Engineer: The starting design is a 64-residue minibinder against a CBS domain-containing protein from Gammaproteobacteria.

Target: MATQVKDIMSTEIISVTPDIGLDILEQELSQNFINGAPVIDNGKVVGVVSRADIIRQLNIEHTFAAAVYDYYEGAFLAYSQEDETNKLGAFVGGRMEHLTVKDIMNRSIKSISPELTITEAASLMMEYRVHRLLVIGEQLEGILSTTDYVRLCAEGNSTL

Starting binder: MDDDDDDDERIYNIIKFLRFYMKLLQIAIRLLKDDDLDDDEREELMELAPQIMQRISRILQRIQ

Predicted starting complex, target first:
Amino acid sequence: MATQVKDIMSTEIISVTPDIGLDILEQELSQNFINGAPVIDNGKVVGVVSRADIIRQLNIEHTFAAAVYDYYEGAFLAYSQEDETNKLGAFVGGRMEHLTVKDIMNRSIKSISPELTITEAASLMMEYRVHRLLVIGEQLEGILSTTDYVRLCAEGNSTL
Amino acid sequence: MDDDDDDDERIYNIIKFLRFYMKLLQIAIRLLKDDDLDDDEREELMELAPQIMQRISRILQRIQ
Repeated sequence: MATQVKDIMSTEIISVTPDIGLDILEQELSQNFINGAPVIDNGKVVGVVSRADIIRQLNIEHTFAAAVYDYYEGAFLAYSQEDETNKLGAFVGGRMEHLTVKDIMNRSIKSISPELTITEAASLMMEYRVHRLLVIGEQLEGILSTTDYVRLCAEGNSTL
Repeated sequence: MDDDDDDDERIYNIIKFLRFYMKLLQIAIRLLKDDDLDDDEREELMELAPQIMQRISRILQRIQ
């Protein structure tokens, strides 16, 4: 009998809501020792979010803000074009206070059946180029990740 | 002359940029403290954090 996704998946599902900030998201991932989580809104999976999404967003925010600051660096000492400088500076300066999970999450939800074989699931991970898949039967039942495969290999290398 | 009002708006903008970069640095440092951070993620953050710190330093020098 072939090993099924449900035999190796994580069943204790830790989720986040779309409206929490990035610092709270980082705390949730760290405190729970997980790299990512499904995003649930009103009982429905609306996305997935990971530590890599946070890091990507930090790079985006830094790059954008640095470009804006460099463009207007002289304007902070000059008295011309003050209204446009203030509006753009205020927009950039306030952005981190308003970024939430919904702004950075992946809305393309990849899911599989708990009865799927782990070989078929691995093929889907490679095809979709993802490190995790949600396992949905009648409802969200678990998460299968590349870490589950590493654990399987480490605990029972004879299956390879 | 109304240069005091213009200086107040400029200082407000500088403070908003400073708060923005301080928040970025805060998140980056907390991620770096995470024991589960993989090598690629750590390397990316170790490149990013000094850039953020450099920006903070430049902004602070402008206040002088």

How does it sit?

Analyst: Two binder helices lie across a mostly helical surface. Helix 1 runs from target Asn86 past Met96 to Glu26, the connecting loop meets target Arg51, and helix 2 follows target Ile55 through Glu73. All structures and binding effects here are computed, not measured.

Engineer: Binder Lys23, in helix 1, pairs with target Asp23 and rests on Met96. With Lys23Arg alone, would binding stay the same?

Analyst: No, it is predicted to decrease. Arginine keeps the salt bridge but loses target Met96, perhaps because its broader tip fits less well.

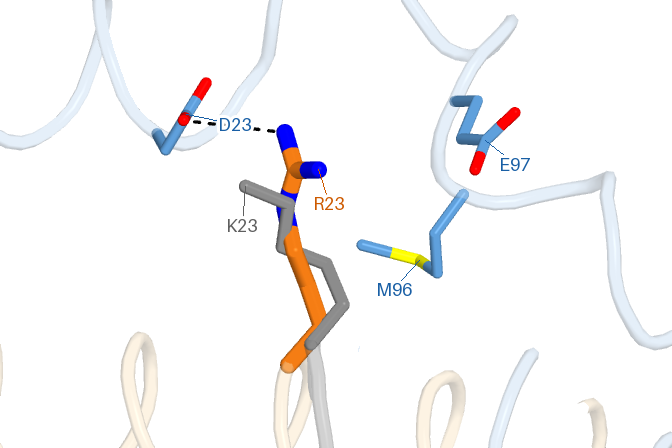
Lys23Arg beside target Asp23 and Met96, with the old side chain gray, the new one orange and target residues blue. Only one of the repeated predictions is pictured each time, with dashes for its possible hydrogen bonds; the discussion ignores those that don't recur across predictions.

Engineer: Binder Leu48, in helix 2, contacts target Leu58, Asn59 and His62. I can only afford improvements. Does Leu48Ile qualify?

Analyst: It doesn't; predicted binding goes down. Isoleucine branches nearer the backbone and no longer reaches target Leu58, probably leaving the patch underfilled.

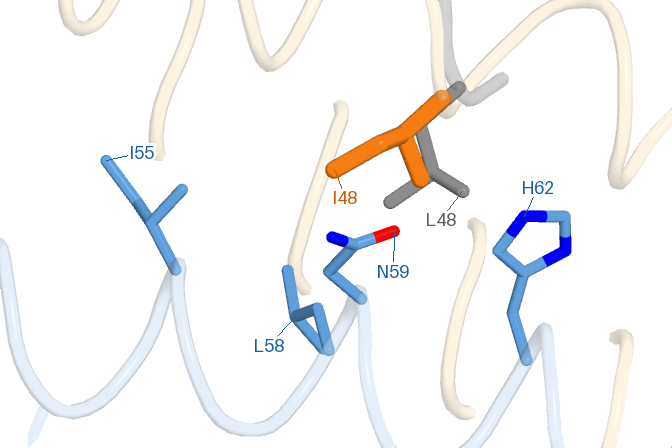
Leu48Ile with target Leu58, Asn59 and His62.

Engineer: Binder Leu31, late in helix 1, lies against target Glu26 and Arg51. Which way does Leu31Met move binding?

Analyst: Neither way, as modelled. Methionine adds target Ile54 and Ile55, but binder Glu41 loses its salt bridge to target Arg51, possibly cancelling the gain.

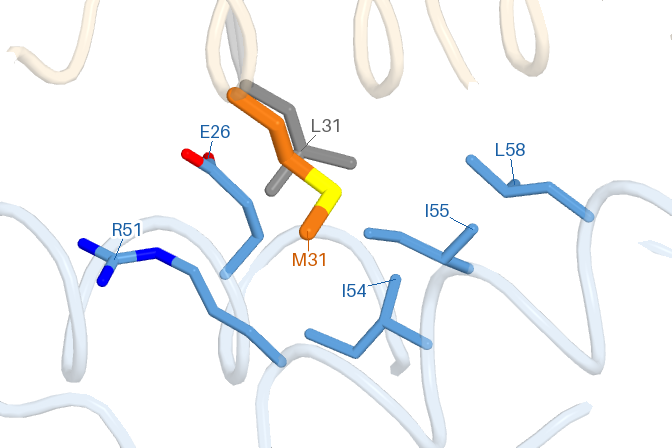
Leu31Met with target Glu26, Arg51, Ile54 and Ile55.

Engineer: What happens with Leu48Asn, replacing the binder leucine against target Leu58, Asn59 and His62?

Analyst: Predicted binding falls sharply, and the binder cannot be placed reliably. A short, polar amide probably cannot supply leucine's hydrophobic packing.

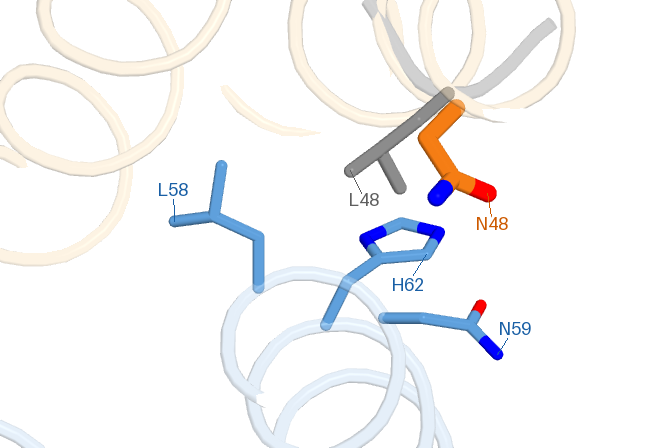
Leu48Asn with target Leu58, Asn59 and His62.

Engineer: Binder Leu37, in the loop, leans on target Arg51. Does Leu37Tyr strengthen the hold?

Analyst: No, the modelled hold weakens. Tyrosine still meets target Arg51, and contacts elsewhere come and go without clearly explaining the decline.

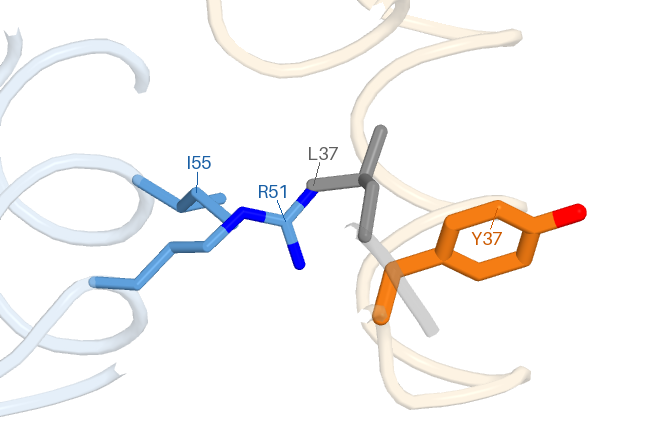
Leu37Tyr with target Arg51 and Ile55.

Engineer: Binder Asn13, in helix 1, hydrogen-bonds to target Asn86. Your verdict on Asn13Tyr: tighter, looser or the same?

Analyst: About the same, by prediction. The ring lies against target Tyr72, Asn86 and Ala90, apparently trading the hydrogen bond for comparable packing.

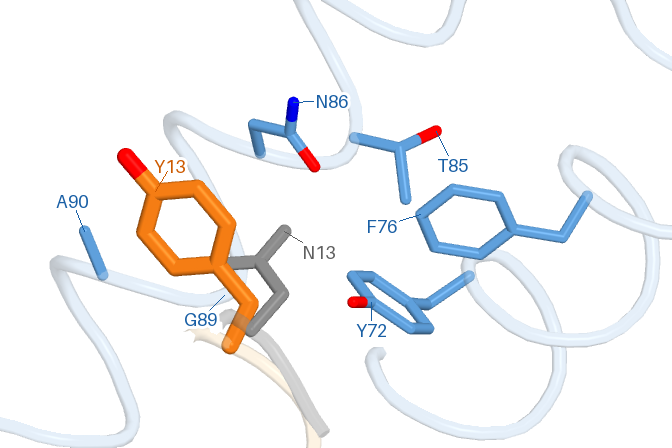
Asn13Tyr with target Tyr72, Asn86 and Ala90.

Engineer: Binder Glu44, in helix 2, touches target Ile55 and hydrogen-bonds to Asn59. Would Glu44Asp leave binding unchanged?

Analyst: No, it is expected to drop. Aspartate only grazes target Ile55 and loses the hydrogen bond. The charge is unchanged, so reach probably matters.

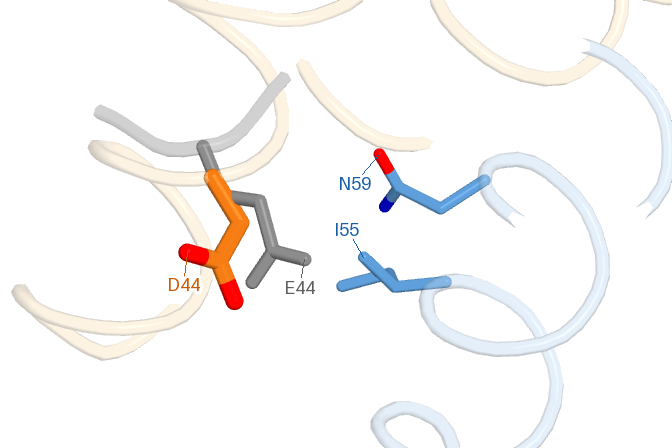
Glu44Asp with target Ile55 and Asn59.

Engineer: Binder Glu41, in helix 2, pairs with target Arg51 and contacts Ile55. Does Glu41Thr earn a place in my budget?

Analyst: It doesn't; computed binding drops steeply, with no trustworthy placement. Threonine lacks both charge and reach, and its branching may also unsettle the helix.

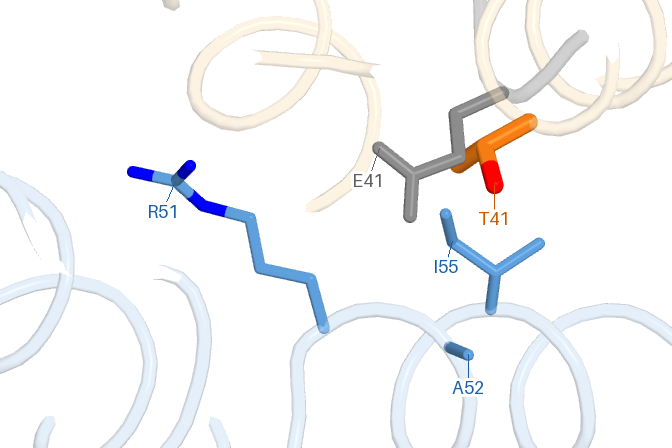
Glu41Thr with target Arg51, Ala52 and Ile55.

Engineer: Binder Leu24, in helix 1, nestles among target Leu58, Glu61, His62 and Met96. In which direction does Leu24Met take binding?

Analyst: Downward, in the prediction. Methionine has the same neighbours, so its own contacts don't explain this; ordering a more flexible chain may carry a cost.

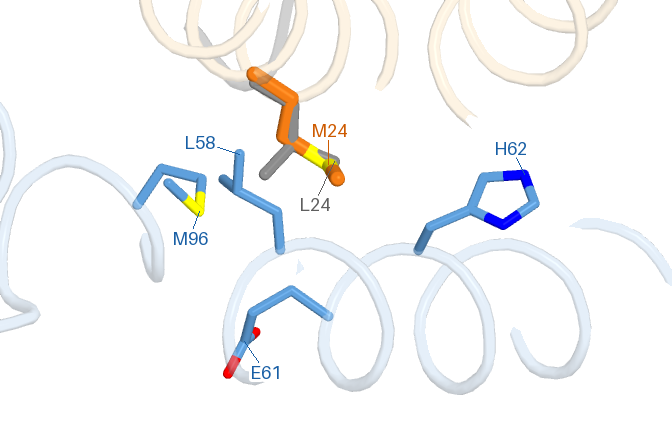
Leu24Met with target Leu58, Glu61, His62 and Met96.

Engineer: Binder Arg55, in helix 2, touches target Ala66 and pairs with Asp70. What happens with Arg55Ser?

Analyst: Predicted binding goes up, making this candidate the parent. Serine gives up the salt bridge and hydrogen-bonds to target His62, while binder Tyr21 gains a bond to the backbone of target Ala65. A small side chain may let the helices settle better.

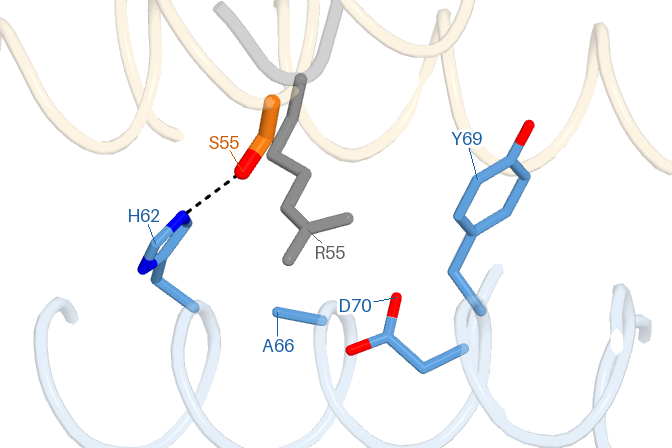
Arg55Ser with target His62, Ala66 and Asp70.

Engineer: Binder Ser55 now hydrogen-bonds to target His62. Does Ser55Glu strengthen binding?

Analyst: No, it is modelled as weaker. Glutamate merely brushes target His62 and Ala66, and binder Tyr21 loses its new bond. With long side chains of either charge trailing serine, size seems important.

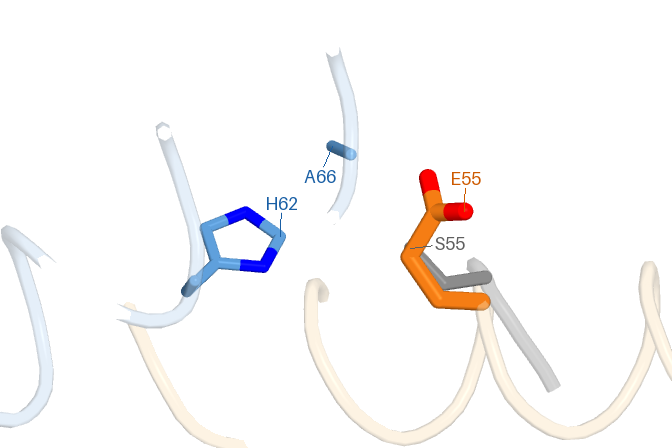
Ser55Glu with target His62 and Ala66.

Engineer: Binder Leu31 still rests on target Glu26 and Arg51. Is Leu31Val tighter, looser or the same?

Analyst: Much the same, as computed. Valine keeps both and adds target Ile55, while binder Asp36 loses a salt bridge to target Arg51. This position seems tolerant of different nonpolar shapes.

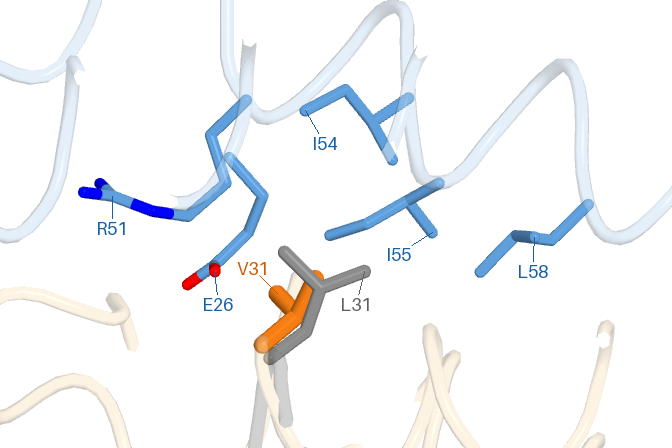
Leu31Val with target Glu26, Arg51 and Ile55.

Engineer: In this parent, binder Lys16 on helix 1 only skims target Gly89, Ala90 and Gly93. Would binding stay the same with Lys16Tyr?

Analyst: No, it is predicted to increase, so this becomes the parent. Tyrosine settles on target Gly89 and Ala90, and binder Asn13 gains hydrogen bonds to the nearby target backbone. Such small residues probably leave a flat surface that suits a ring.

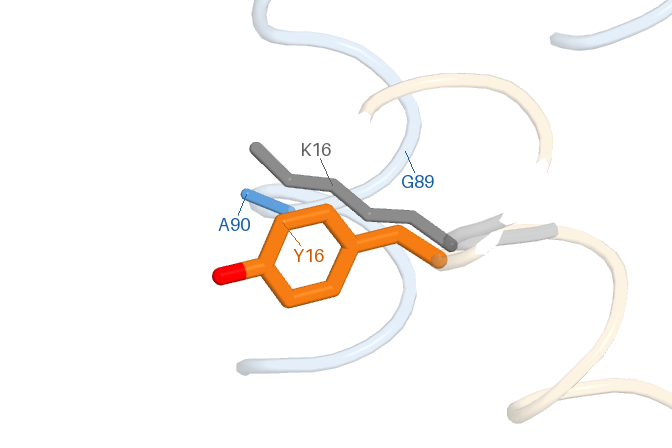
Lys16Tyr with target Gly89 and Ala90.

Engineer: Binder Arg30, in helix 1, forms salt bridges with target Asp23 and Glu26. Does Arg30Lys qualify as an improvement?

Analyst: It doesn't; predicted binding is flat. Lysine touches target Glu26 without either bridge, suggesting that those pairs contribute little.

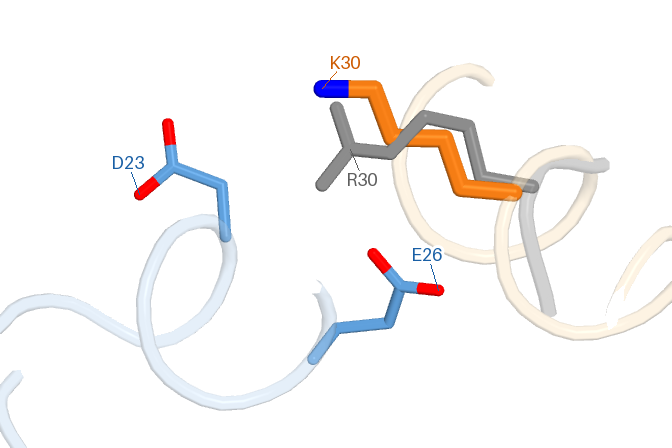
Arg30Lys with target Asp23 and Glu26.

Engineer: Binder Phe20, in helix 1, contacts target Glu61, Ala65, Val92 and Met96. Which way does Phe20His shift binding?

Analyst: Upward, as modelled, and the mutation joins the parent. Histidine retains only target Val92 and Met96, so the contacts don't explain the gain. A smaller, more polar ring may be easier to accommodate near target Glu61.

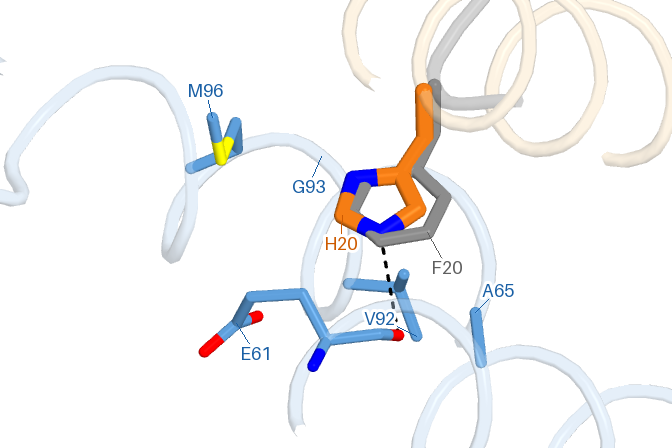
Phe20His with target Glu61, Ala65, Val92 and Met96.

Engineer: Binder Leu24 now touches target Glu61, His62 and Met96. What happens with Leu24Ile?

Analyst: Binding is expected to stay put. Isoleucine keeps those neighbours and adds target Leu58. A branched hydrophobic side chain seems to serve in either form.

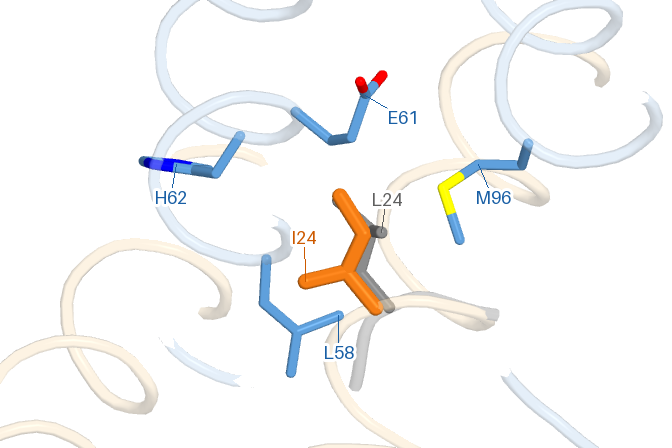
Leu24Ile with target Leu58, Glu61, His62 and Met96.

Engineer: Binder Gln51, in helix 2, has a backbone-mediated hydrogen bond with target His62. Does Gln51Lys strengthen the hold?

Analyst: No, predicted binding stays roughly level. The bond persists with lysine, so it probably depends little on the side chain.

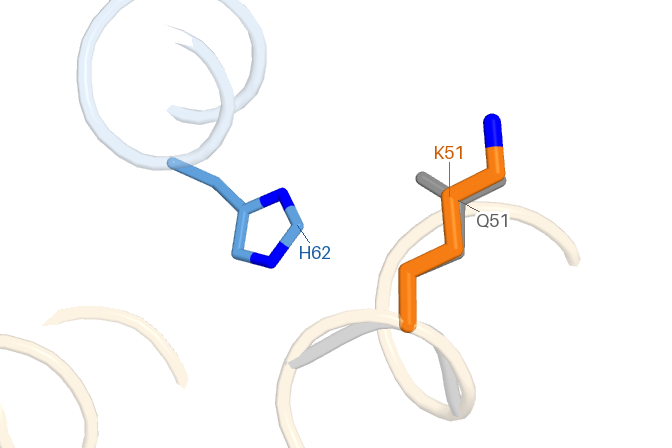
Gln51Lys with target His62.

Engineer: And your verdict on Leu24Lys, replacing the binder leucine against target Glu61, His62 and Met96?

Analyst: Much looser, by prediction. Lysine keeps those contacts, reaches target Leu58 and hydrogen-bonds to His62, but binder Tyr21, Gln51 and Ser55 lose hydrogen bonds to the target. Burying a charge probably costs heavily and disturbs the neighbours.

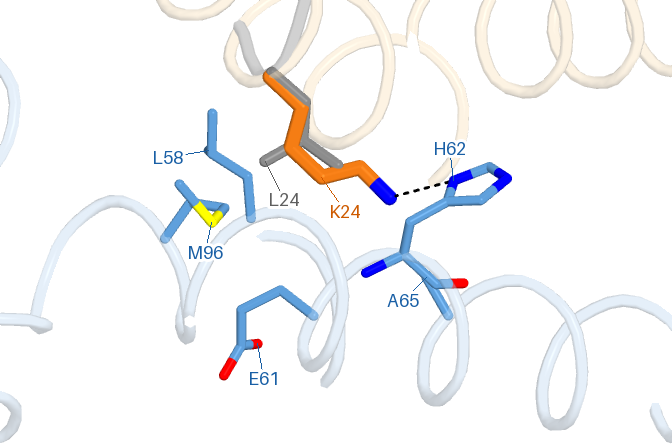
Leu24Lys with target Leu58, Glu61, His62 and Met96.

Engineer: Which design is best overall?

Analyst: The one carrying Arg55Ser, Lys16Tyr and Phe20His. It is predicted to bind far better than the start, with a confidently modelled interface.

Final binder: MDDDDDDDERIYNIIYFLRHYMKLLQIAIRLLKDDDLDDDEREELMELAPQIMQSISRILQRIQ

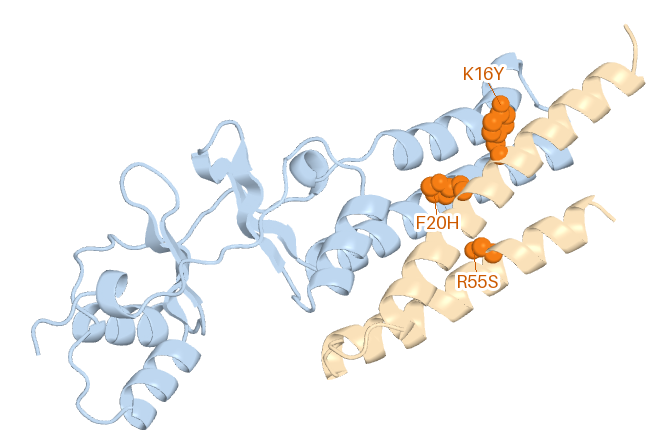
The final complex, with the target pale blue, the binder pale orange and the changed side chains as orange spheres.

Engineer: What does this target want from a binder?

Analyst: The predictions favor a hydrophobic centre around target Leu58 and His62, with leucine at binder position 48 and leucine or isoleucine at 24. They favor glutamate at binder 41 and 44, facing target Arg51 and Ile55, and lysine at 23 beside target Asp23. Binder 16 suits tyrosine over target Gly89 and Ala90, 20 suits histidine against target Val92 and Met96, and 55 suits a small serine near target His62.

Binder positions 13, 30, 31 and 51 tolerate the replacements tried. The predictions argue against polar or charged residues at binder 24 and 48, shorter side chains at 41 and 44, long charged ones at 55, and tyrosine at 37.